The surface covered by the binder, a nanobody, is a strongly charged patch of the target, divalent-cation tolerance protein CutA from Arcobacteraceae. Acidic and basic side chains lie close together there, with aromatic rings between them. All structures and outcomes below were computed with a model that judged the interface; nothing was measured.

Target sequence: MKTTIVKTTCNKLKEAKNLSKILLDKKLAACIQIEKIVSLYNWQDKLYEEDEFLLNIKTRKDLFKKVRKTIIKNHSYKVPQVTELEISNISKEYFNYILENTKKIKS

Starting binder sequence: QVQLVESGGGLVQVGGSLRLSCVVSGSTFSDTAVGWYRQAPGKRREMVADISPGGTPDYAGSVKGRFTISRDNAKKTSYLQMNNVKPEDTGVYYCRLYYWPPYWGQGTQVTVSS

Co-folded model of the target and the binder:
């Protein structure tokens, strides 16, 4: 069993919290941490800078597709970021916490 | 090519009203959320209001009860009605189409004078 951090961003804390509650209620994530970030990007050859909220979604790798679908369905952006970083090493107790608090996938 | 053009900015007295418009071209518009942001000198852009494709609005706490966002999908236009304006409402107002990366308008200046 592999664990991962799924990442997405929102322009509002209220939305980030609501999306987090949806994922936790569906047991698609064990824990979600929200950070205020600054996003920089170019548009029409000009640099833009805006505040966003980054969600760090701790879950099992086998749940990624369900997490992605849930994020896209409930996100105010039409094309939101949904990426993952596989966890290479994790403490045993935290690994067990993730397994115990996420829904099981039947084969 | 997607373009957003804001209009309706200007000088307004404290307690007054102003209506901003954002016309969108080069996109479907009706399937995408749209928002209004503002930027005061020396500060980053902040969200003021946005509205879902289906017409559900949301507001920053600082403007709730004073500003109203709306959209007309047939005209590909979003409106921001600004009532009971305060000096803190001074800034450049931008509309944003909710793609990533987002599409922005050029901005329209709103100046609240006493």
């Amino acid at each position: 069993m592999k664990t991962t951090i799924v990442k997405t961003t929102c322009n509002k804390l209220k939305e980030a919290k609501n999306l987090s509650k949806i994922l936790l209620d569906k047991k698609l994530a064990a824990c979600i941490q929200i950070e205020k970030i600054v996003s920089l990007y170019n548009w029409q050859d000009k640099l833009y800078e805006e505040d966003e909220f980054l969600l760090n979604i701790k879950t099992r790798k086998d749940l990624f597709k369900k997490v992605r679908k849930t994020i896209i369905k409930n996100h105010s952006y039409k094309v939101p970021q949904v990426t993952e970083l596989e966890i290479s090493n994790i403490s045993k107790e935290y690994f067990n916490y993730i397994l115990e608090n996420t829904k099981k996938i039947k084969s | 090519q997607v373009q957003l053009v804001e209009s309706g900015g200007g000088l307004v007295q404290v307690g007054g009203s102003l209506r901003l418009s954002c016309v969108v071209s080069g996109s479907t518009f009706s399937d995408t959320a749209v928002g209004w942001y503002r930027q005061a000198p020396g500060k980053r852009r902040e969200m003021v209001a946005d509205i879902s494709p289906g017409g559900t609005p949301d507001y920053a706490g600082s403007v709730k009860g004073r500003f109203t966002i709306s959209r007309d999908n047939a005209k590909k236009t979003s409106y921001l009605q600004m009532n009971n304006v305060k000096p803190e409402d001074t800034g450049v107002y931008y509309c944003r189409l909710y793609y990533w990366p987002p599409y922005w308008g050029q901005g329209t200046q709103v100046t609240v004078s006493s």

Numbering is sequential along each chain, not an antibody scheme. On the target, the acidic stretch Glu49 to Glu52 lay near Tyr41, Trp43 and Tyr48, while Lys12, Lys14 and Lys78 formed the basic part, beside Asn11, Ser76 and Tyr77. In the starting design, binder Asp31, Asp50 and Asp58 paired with the lysines, and binder Arg44 and Arg96 with the acids. The CDR3 loop, residues 96 to 103, supplied most of the remaining contacts. Each design below was built on the current lead, at first the starting binder.

**Design 1: positions 98 and 100**

Histidine in place of Tyr98 was combined with valine in place of Trp100, both in CDR3. Tyr98 had hydrogen-bonded to target Asn11, packed against Asn11, Ser76 and Tyr77, and paired backbone to backbone with Lys78. Trp100 had packed on Tyr41, Glu52 and Tyr77. With both swaps applied, binding to the target was presumably much reduced, and the lead stayed. The model gave no reliable placement, so the new contacts are unknown. Histidine is smaller than tyrosine, and lost packing at 98 may have contributed.

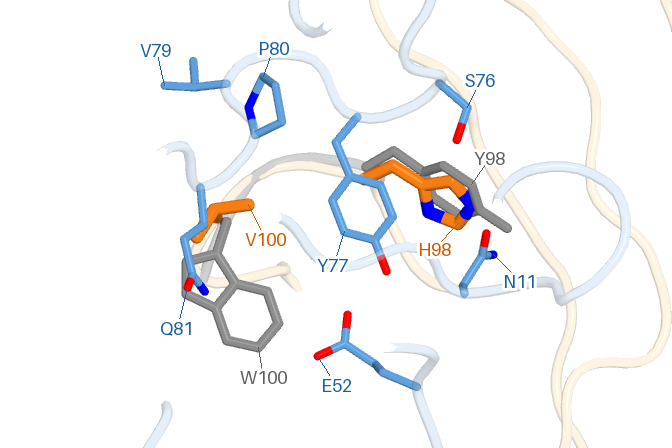
Close-up of histidine in place of Tyr98 and valine in place of Trp100, near target Asn11, Ser76, Tyr77 and Val79, with old side chains gray, new ones orange and target residues blue. Dashes in these pictures mark polar contacts in a single prediction; the discussion ignores those that don't recur across predictions.

**Design 2: positions 98 and 101**

Arginine in place of Tyr98 was paired with lysine in place of Pro101. Tyr98 had the contacts just described; Pro101, its CDR3 neighbor, came only marginally near target Tyr41. Looking at the two swaps together, the predicted binding verdict was strongly unfavorable, and the lead was kept. No dependable pose emerged. Arginine at 98 would bring positive charge near target Lys12 and Lys78, a plausible source of repulsion.

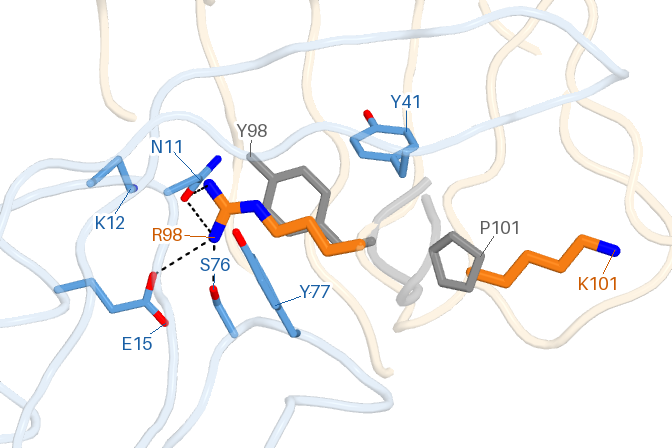
Close-up of arginine in place of Tyr98 and lysine in place of Pro101, with target Asn11, Lys12, Tyr41 and Tyr77.

**Design 3: position 102**

Glycine in place of Pro102 was a single swap near the end of CDR3. The proline had packed on target Tyr41, and its backbone had hydrogen-bonded to Trp43. The glycine variant was predicted to be a far stronger binder than the current lead, and it became the new lead. The backbone hydrogen bond now went to Tyr41, and neighboring Pro101 packed on that same ring. Asp58 lost its salt bridge with Lys14. Glycine is small and flexible, which may have let the loop settle closer.

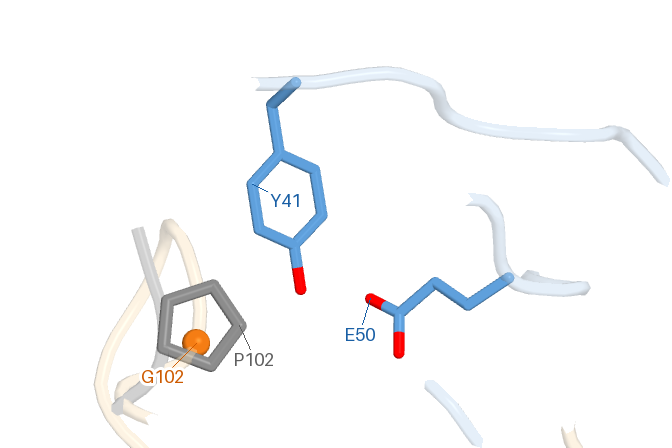
Close-up of glycine in place of Pro102, with target Tyr41 and Glu50.

**Design 4: positions 50 and 96**

Leucine in place of Asp50, in CDR2, came with lysine in place of Arg96, at the start of CDR3. Asp50 had formed a salt bridge with target Lys12; Arg96 had formed one with Glu50 and packed on Tyr77. Leucine at 50 and lysine at 96 against the target: strongly unfavorable, by the model's prediction, so the Gly102 design remained the lead. No trustworthy pose was available. Leucine cannot replace the negative charge facing Lys12, which may explain part of the loss.

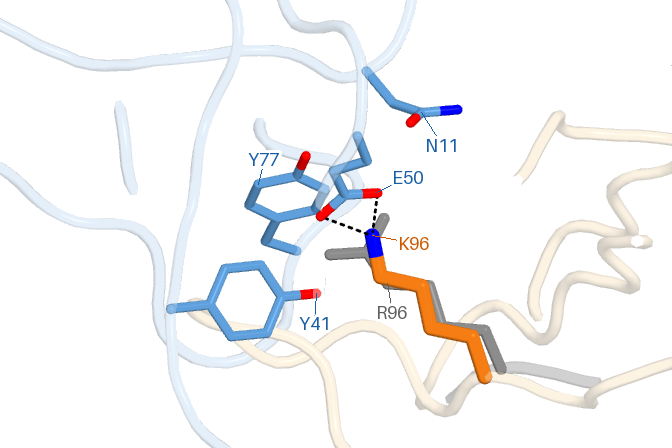
Close-up of lysine in place of Arg96, with target Asn11, Tyr41, Glu50 and Tyr77.

**Design 5: positions 99 and 101**

Isoleucine in place of Tyr99 was combined with lysine in place of Pro101. Tyr99 had packed on target Lys78 and Val79, and Pro101 on Tyr41. With this pair applied, binding was presumably enhanced, and the design became the lead. Ile99 made backbone hydrogen bonds with Lys78 and Val79. Lys101 kept the Tyr41 packing and added a hydrogen bond to Thr9 and a salt bridge with Glu52. A positive charge suits this acidic edge, though the two swaps were not separated.

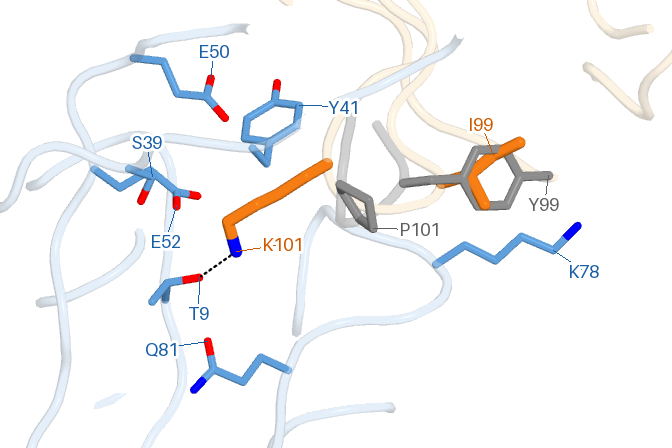
Close-up of isoleucine in place of Tyr99 and lysine in place of Pro101, with target Thr9, Tyr41, Glu52 and Lys78.

**Design 6: positions 96 and 102**

Lysine in place of Arg96 joined serine in place of Gly102. Arg96 had held its salt bridge with target Glu50, and the Gly102 backbone its hydrogen bond to Tyr41. Looking at this pair, the predicted verdict was strongly unfavorable, and the lead stood. Yet Lys96 kept the salt bridge and gained a hydrogen bond to Tyr77, while Ser102 hydrogen-bonded to Tyr41 and Glu50. Lys101 lost its bond to Thr9. These contacts do not account for so large a drop.

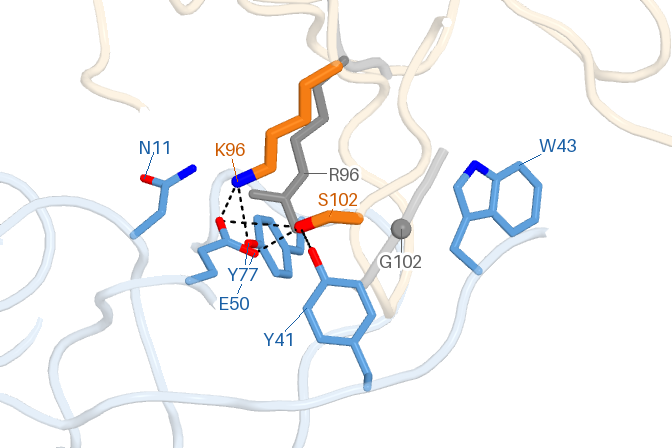
Close-up of lysine in place of Arg96 and serine in place of Gly102, with target Tyr41, Glu50 and Tyr77.

**Design 7: positions 31, 33, 96 and 99**

Tyrosine replaced Asp31 and Ala33 in CDR1 and Arg96 in CDR3, with histidine in place of Ile99. Asp31 had paired with target Lys78, Arg96 with Glu50, and Ile99 through its backbone with Lys78 and Val79; Ala33 had made only slight contact with Ser76. This four-swap variant was predicted to be a far weaker binder than the current lead, which was retained. Its pose was too uncertain to read. Two charged partners had been removed, a likely burden on so charged a surface.

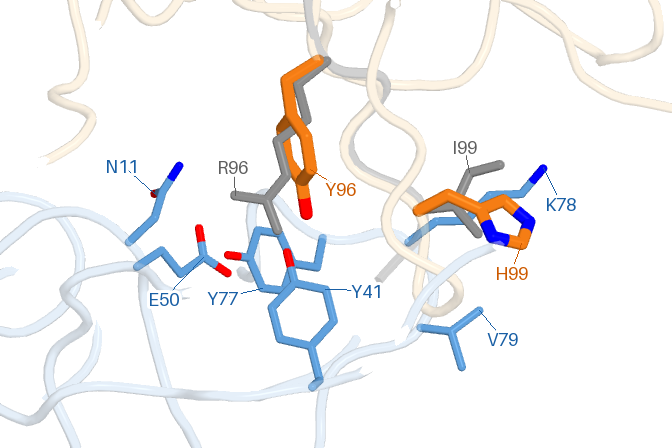
Close-up of tyrosine in place of Arg96 and histidine in place of Ile99, laid onto the earlier design's pose, with target Glu50, Tyr77, Lys78 and Val79.

**Design 8: positions 32, 50, 101 and 102**

Serine in place of Thr32, tyrosine in place of Asp50, arginine in place of Lys101 and serine in place of Gly102 were made together. Thr32 had lain at the fringe of target Lys78, and Asp50 had paired with Lys12. Lys101 had bridged Thr9, Tyr41 and Glu52, and the Gly102 backbone had bonded to Tyr41. These four swaps against the target: strongly unfavorable, as predicted, with no change of lead. The modelled placement was unreliable. Losing the negative charge opposite Lys12 is one possible reason.

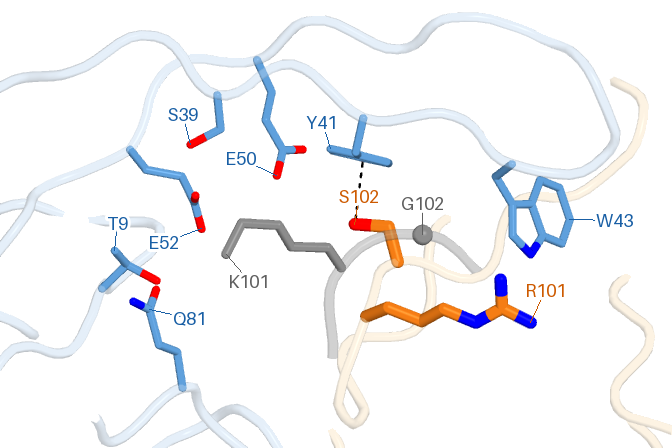
Close-up of arginine in place of Lys101 and serine in place of Gly102, with target Thr9, Tyr41, Glu50 and Glu52.

**Design 9: positions 31, 98, 101 and 103**

Lysine in place of Asp31, histidine in place of Tyr98, arginine in place of Lys101 and phenylalanine in place of Tyr103 formed the next set. The first three old residues had the contacts already given; Tyr103, at the end of CDR3, had packed on target Trp43. With the set applied, binding was presumably reduced, and the lead was unchanged. Arg101 kept its predecessor's contacts and added Gln81, and Phe103 stayed on Trp43. His98 lost the Asn11 bond, and Lys31 scarcely met Lys78, where like charges probably repelled.

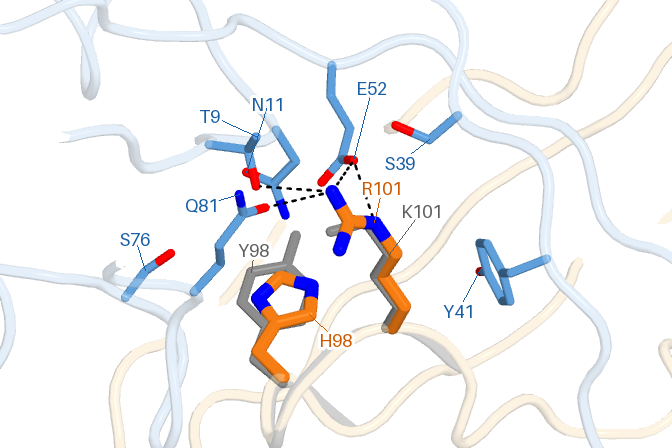
Close-up of histidine in place of Tyr98 and arginine in place of Lys101, with target Thr9, Asn11, Tyr41 and Glu52.

**Design 10: positions 98, 99, 102 and 103**

Isoleucine in place of Tyr98, tyrosine in place of Ile99, threonine in place of Gly102 and asparagine in place of Tyr103 altered much of CDR3. The old residues had reached target Asn11, Ser76 and Tyr77, the Lys78 and Val79 backbone, Tyr41, and Trp43 respectively. Looking at the four swaps, the predicted verdict was strongly unfavorable; the lead held. No pose could be trusted. Isoleucine has no polar group with which to replace the tyrosine's hydrogen bond to Asn11, a possible factor.

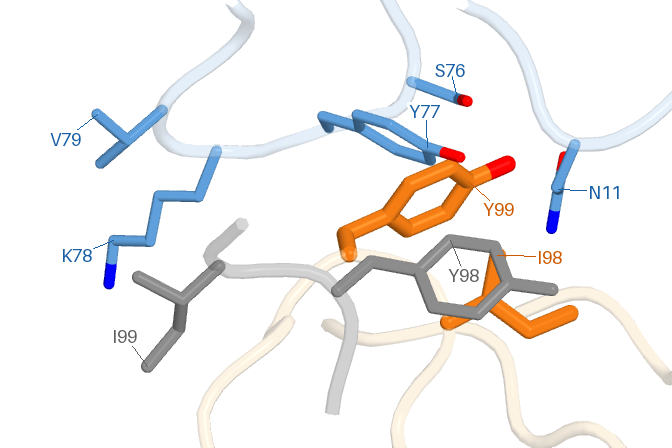
Close-up of isoleucine in place of Tyr98 and tyrosine in place of Ile99, with target Asn11, Tyr77, Lys78 and Val79.

**Design 11: positions 31, 58, 98 and 103**

Glutamate replaced both Asp31 and Asp58, the latter in CDR2, alongside isoleucine in place of Tyr98 and leucine in place of Tyr103. Asp31 had paired with target Lys78, and Asp58 with Lys12 and Lys14; the tyrosines had covered Asn11, Ser76, Tyr77 and Trp43. This variant was predicted to be a much weaker binder than the current lead, which stayed in place. Its contacts could not be resolved. The glutamates preserved the negative charge, so the loss of tyrosine's polarity at 98 is perhaps the likelier cause.

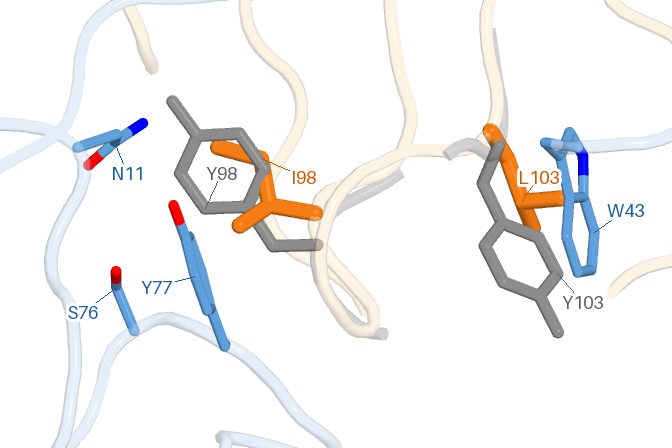
Close-up of isoleucine in place of Tyr98 and leucine in place of Tyr103, with target Asn11, Trp43, Ser76 and Tyr77.

**Design 12: positions 50 and 98**

Phenylalanine in place of Asp50 was joined by glutamine in place of Tyr98. Asp50 had paired with target Lys12, and Tyr98 had its usual contacts with Asn11, Ser76, Tyr77 and Lys78. Phenylalanine at 50 and glutamine at 98 against the target: strongly unfavorable, in the model's estimate, and the lead remained. Gln98 kept the Asn11 hydrogen bond, the Tyr77 packing and the backbone pairing, but not Ser76. Phe50 packed on Ser76 and, being uncharged, left Lys12 without its salt bridge, a likely cost.

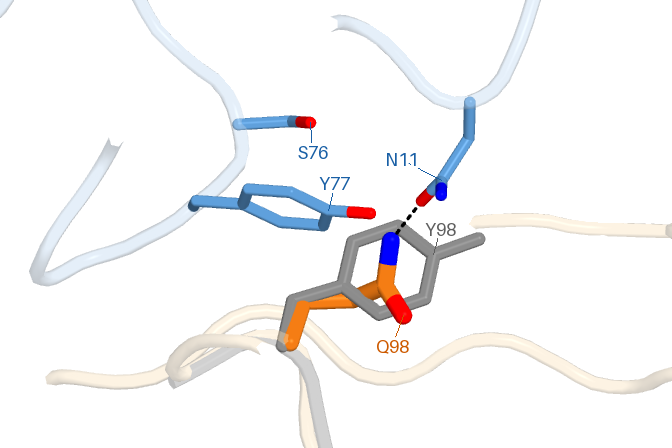
Close-up of glutamine in place of Tyr98, with target Asn11, Ser76 and Tyr77.

**Design 13: positions 58 and 96**

Tyrosine in place of Asp58 was tried with phenylalanine in place of Arg96. Asp58 had paired with target Lys12 and Lys14, and Arg96 with Glu50. With both applied, binding was presumably much reduced, leaving the lead as it was. The model offered no firm pose. Each swap removed a charge that had faced its opposite, which probably hurt.

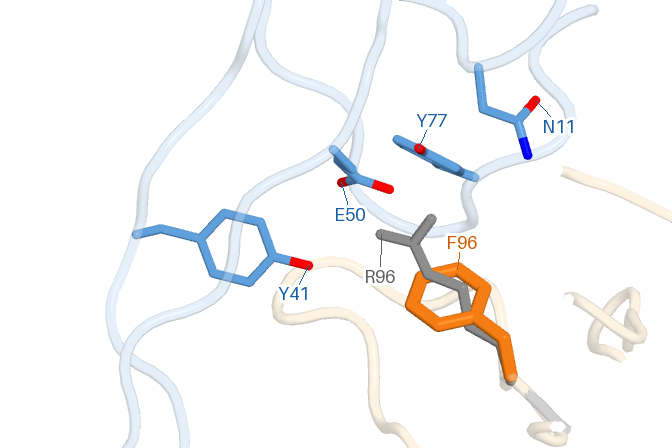
Close-up of phenylalanine in place of Arg96, laid onto the earlier design's pose, with target Asn11, Tyr41, Glu50 and Tyr77.

**Design 14: positions 32, 33, 52 and 100**

Isoleucine in place of Thr32, asparagine in place of Ala33, threonine in place of Ser52 and leucine in place of Trp100 spanned all three CDRs. Thr32 and Ala33 had only grazed target Lys78 and Ser76, Ser52 had no steady contact, and Trp100 had packed on Val79. Looking at the set, the predicted verdict was favorable, and it became the new lead. Asn33 packed on Ser76 and hydrogen-bonded to its backbone, and Leu100 stayed on Val79. Ile32 and Thr52 touched nothing consistently. Asparagine's polar side chain may have helped, but no swap was isolated.

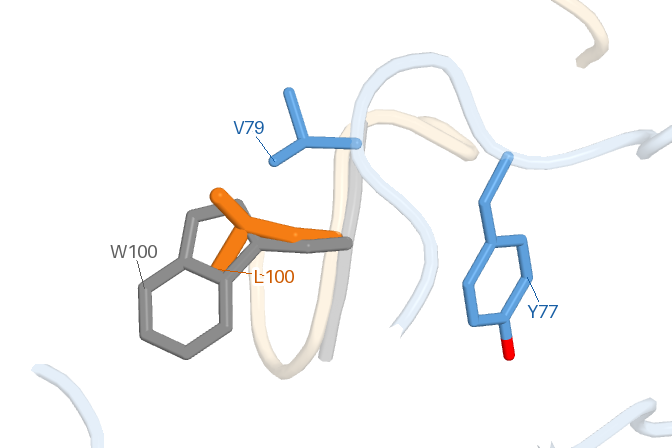
Close-up of leucine in place of Trp100, with target Tyr77 and Val79.

**Design 15: positions 96, 99, 100 and 103**

Methionine in place of Arg96, phenylalanine in place of Ile99, isoleucine in place of Leu100 and valine in place of Tyr103 were combined. Arg96 now had hydrogen bonds to target Tyr41 and Tyr77 besides its Glu50 salt bridge; the others had touched Lys78, Val79 and Trp43. This variant was predicted to be a weaker binder than the current lead, which was kept. Phe99 and Ile100 gained packing on Trp43, and Val103 stayed there. Met96, lacking charge, lost Glu50 and both tyrosines, which probably outweighed those gains.

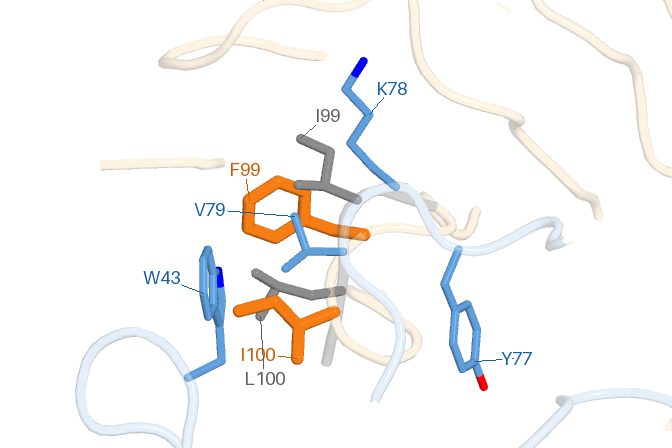
Close-up of phenylalanine in place of Ile99 and isoleucine in place of Leu100, with target Trp43, Lys78 and Val79.

**Design 16: positions 99 and 101**

Phenylalanine in place of Ile99 came with proline in place of Lys101. Ile99 had paired through its backbone with target Lys78 and Val79; Lys101 had contacted Thr9, Tyr41 and Glu52. Phenylalanine at 99 and proline at 101 against the target: unfavorable, by prediction, and the lead persisted. Phe99 packed on Lys78 and Val79 without the backbone bonds. Pro101 kept only Tyr41, since it has no charge to offer Glu52, a probable contributor.

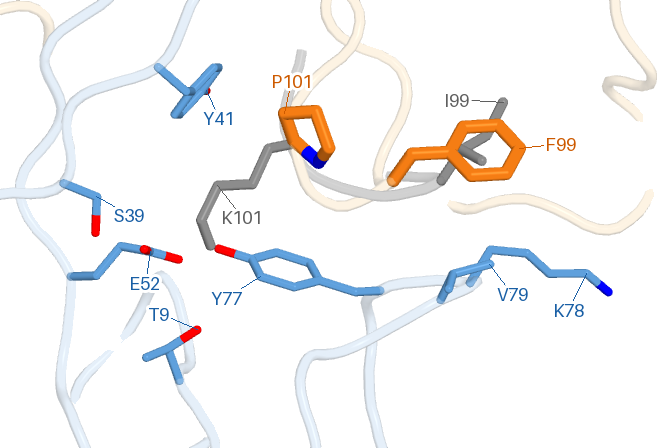
Close-up of phenylalanine in place of Ile99 and proline in place of Lys101, with target Thr9, Glu52, Lys78 and Val79.

**Design 17: positions 32, 98, 99 and 100**

Threonine in place of Ile32, phenylalanine in place of Tyr98, tyrosine in place of Ile99 and phenylalanine in place of Leu100 were introduced together. Ile32 had no steady contact, Tyr98 and Ile99 had their established ones, and Leu100 had packed on target Val79. With the four applied, binding was presumably reduced, and the lead was not replaced. Tyr99 added packing on Lys78 and Val79, and Phe100 kept Val79. Phe98 stayed on Tyr77 but, without a hydroxyl, lost Asn11, a plausible part of the cost.

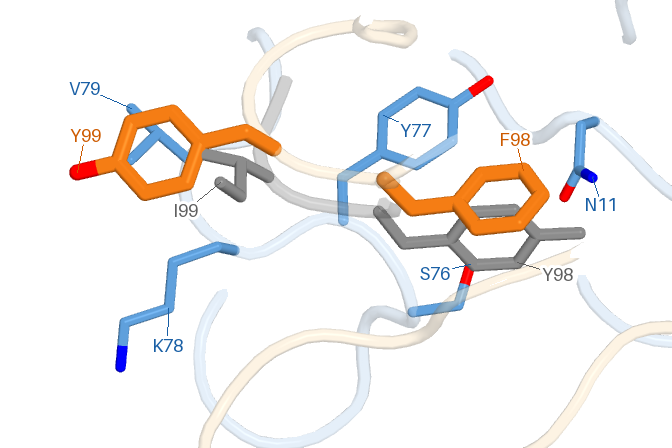
Close-up of phenylalanine in place of Tyr98 and tyrosine in place of Ile99, with target Asn11, Tyr77, Lys78 and Val79.

**The final design**

Design 14 was the overall best, with a confident modelled interface and predicted binding far stronger than that of the starting binder.

Final binder sequence: QVQLVESGGGLVQVGGSLRLSCVVSGSTFSDINVGWYRQAPGKRREMVADITPGGTPDYAGSVKGRFTISRDNAKKTSYLQMNNVKPEDTGVYYCRLYILKGYWGQGTQVTVSS

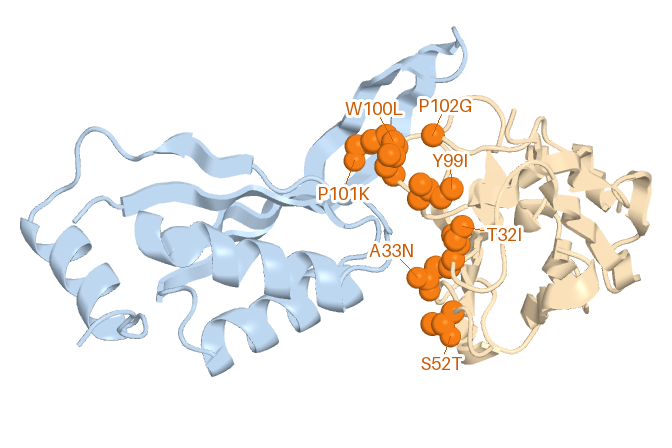
The whole final complex, with the target pale blue, the binder pale orange and the side chains that differ from the start shown as orange spheres.

**What this target wants from a binder**

The predictions favor matching the patch charge for charge. Acidic side chains at binder positions 31, 50 and 58 suited target Lys78, Lys12 and Lys14; every set that removed one of them fared worse. Arginine at 96 served Glu50 and nearby tyrosines, and even lysine there appeared only in losing pairs. Lysine at 101 suited Glu52 and Thr9; arginine made similar contacts, but its own effect was never isolated.

Tyrosine at 98 is best kept, because it offers both a ring for Tyr77 and a polar group for Asn11. All replacements tried there lost, though always in company. An aromatic residue at 103 fits Trp43, with the same caveat. Glycine at 102 has the clearest support, having been tested alone; bulkier serine and threonine appeared only in losing sets. Isoleucine at 99, asparagine at 33 and leucine at 100 came with gains, but their separate shares are unknown. The main things to avoid are uncharged or like-charged residues opposite the target's charges, and the loss of tyrosine at 98.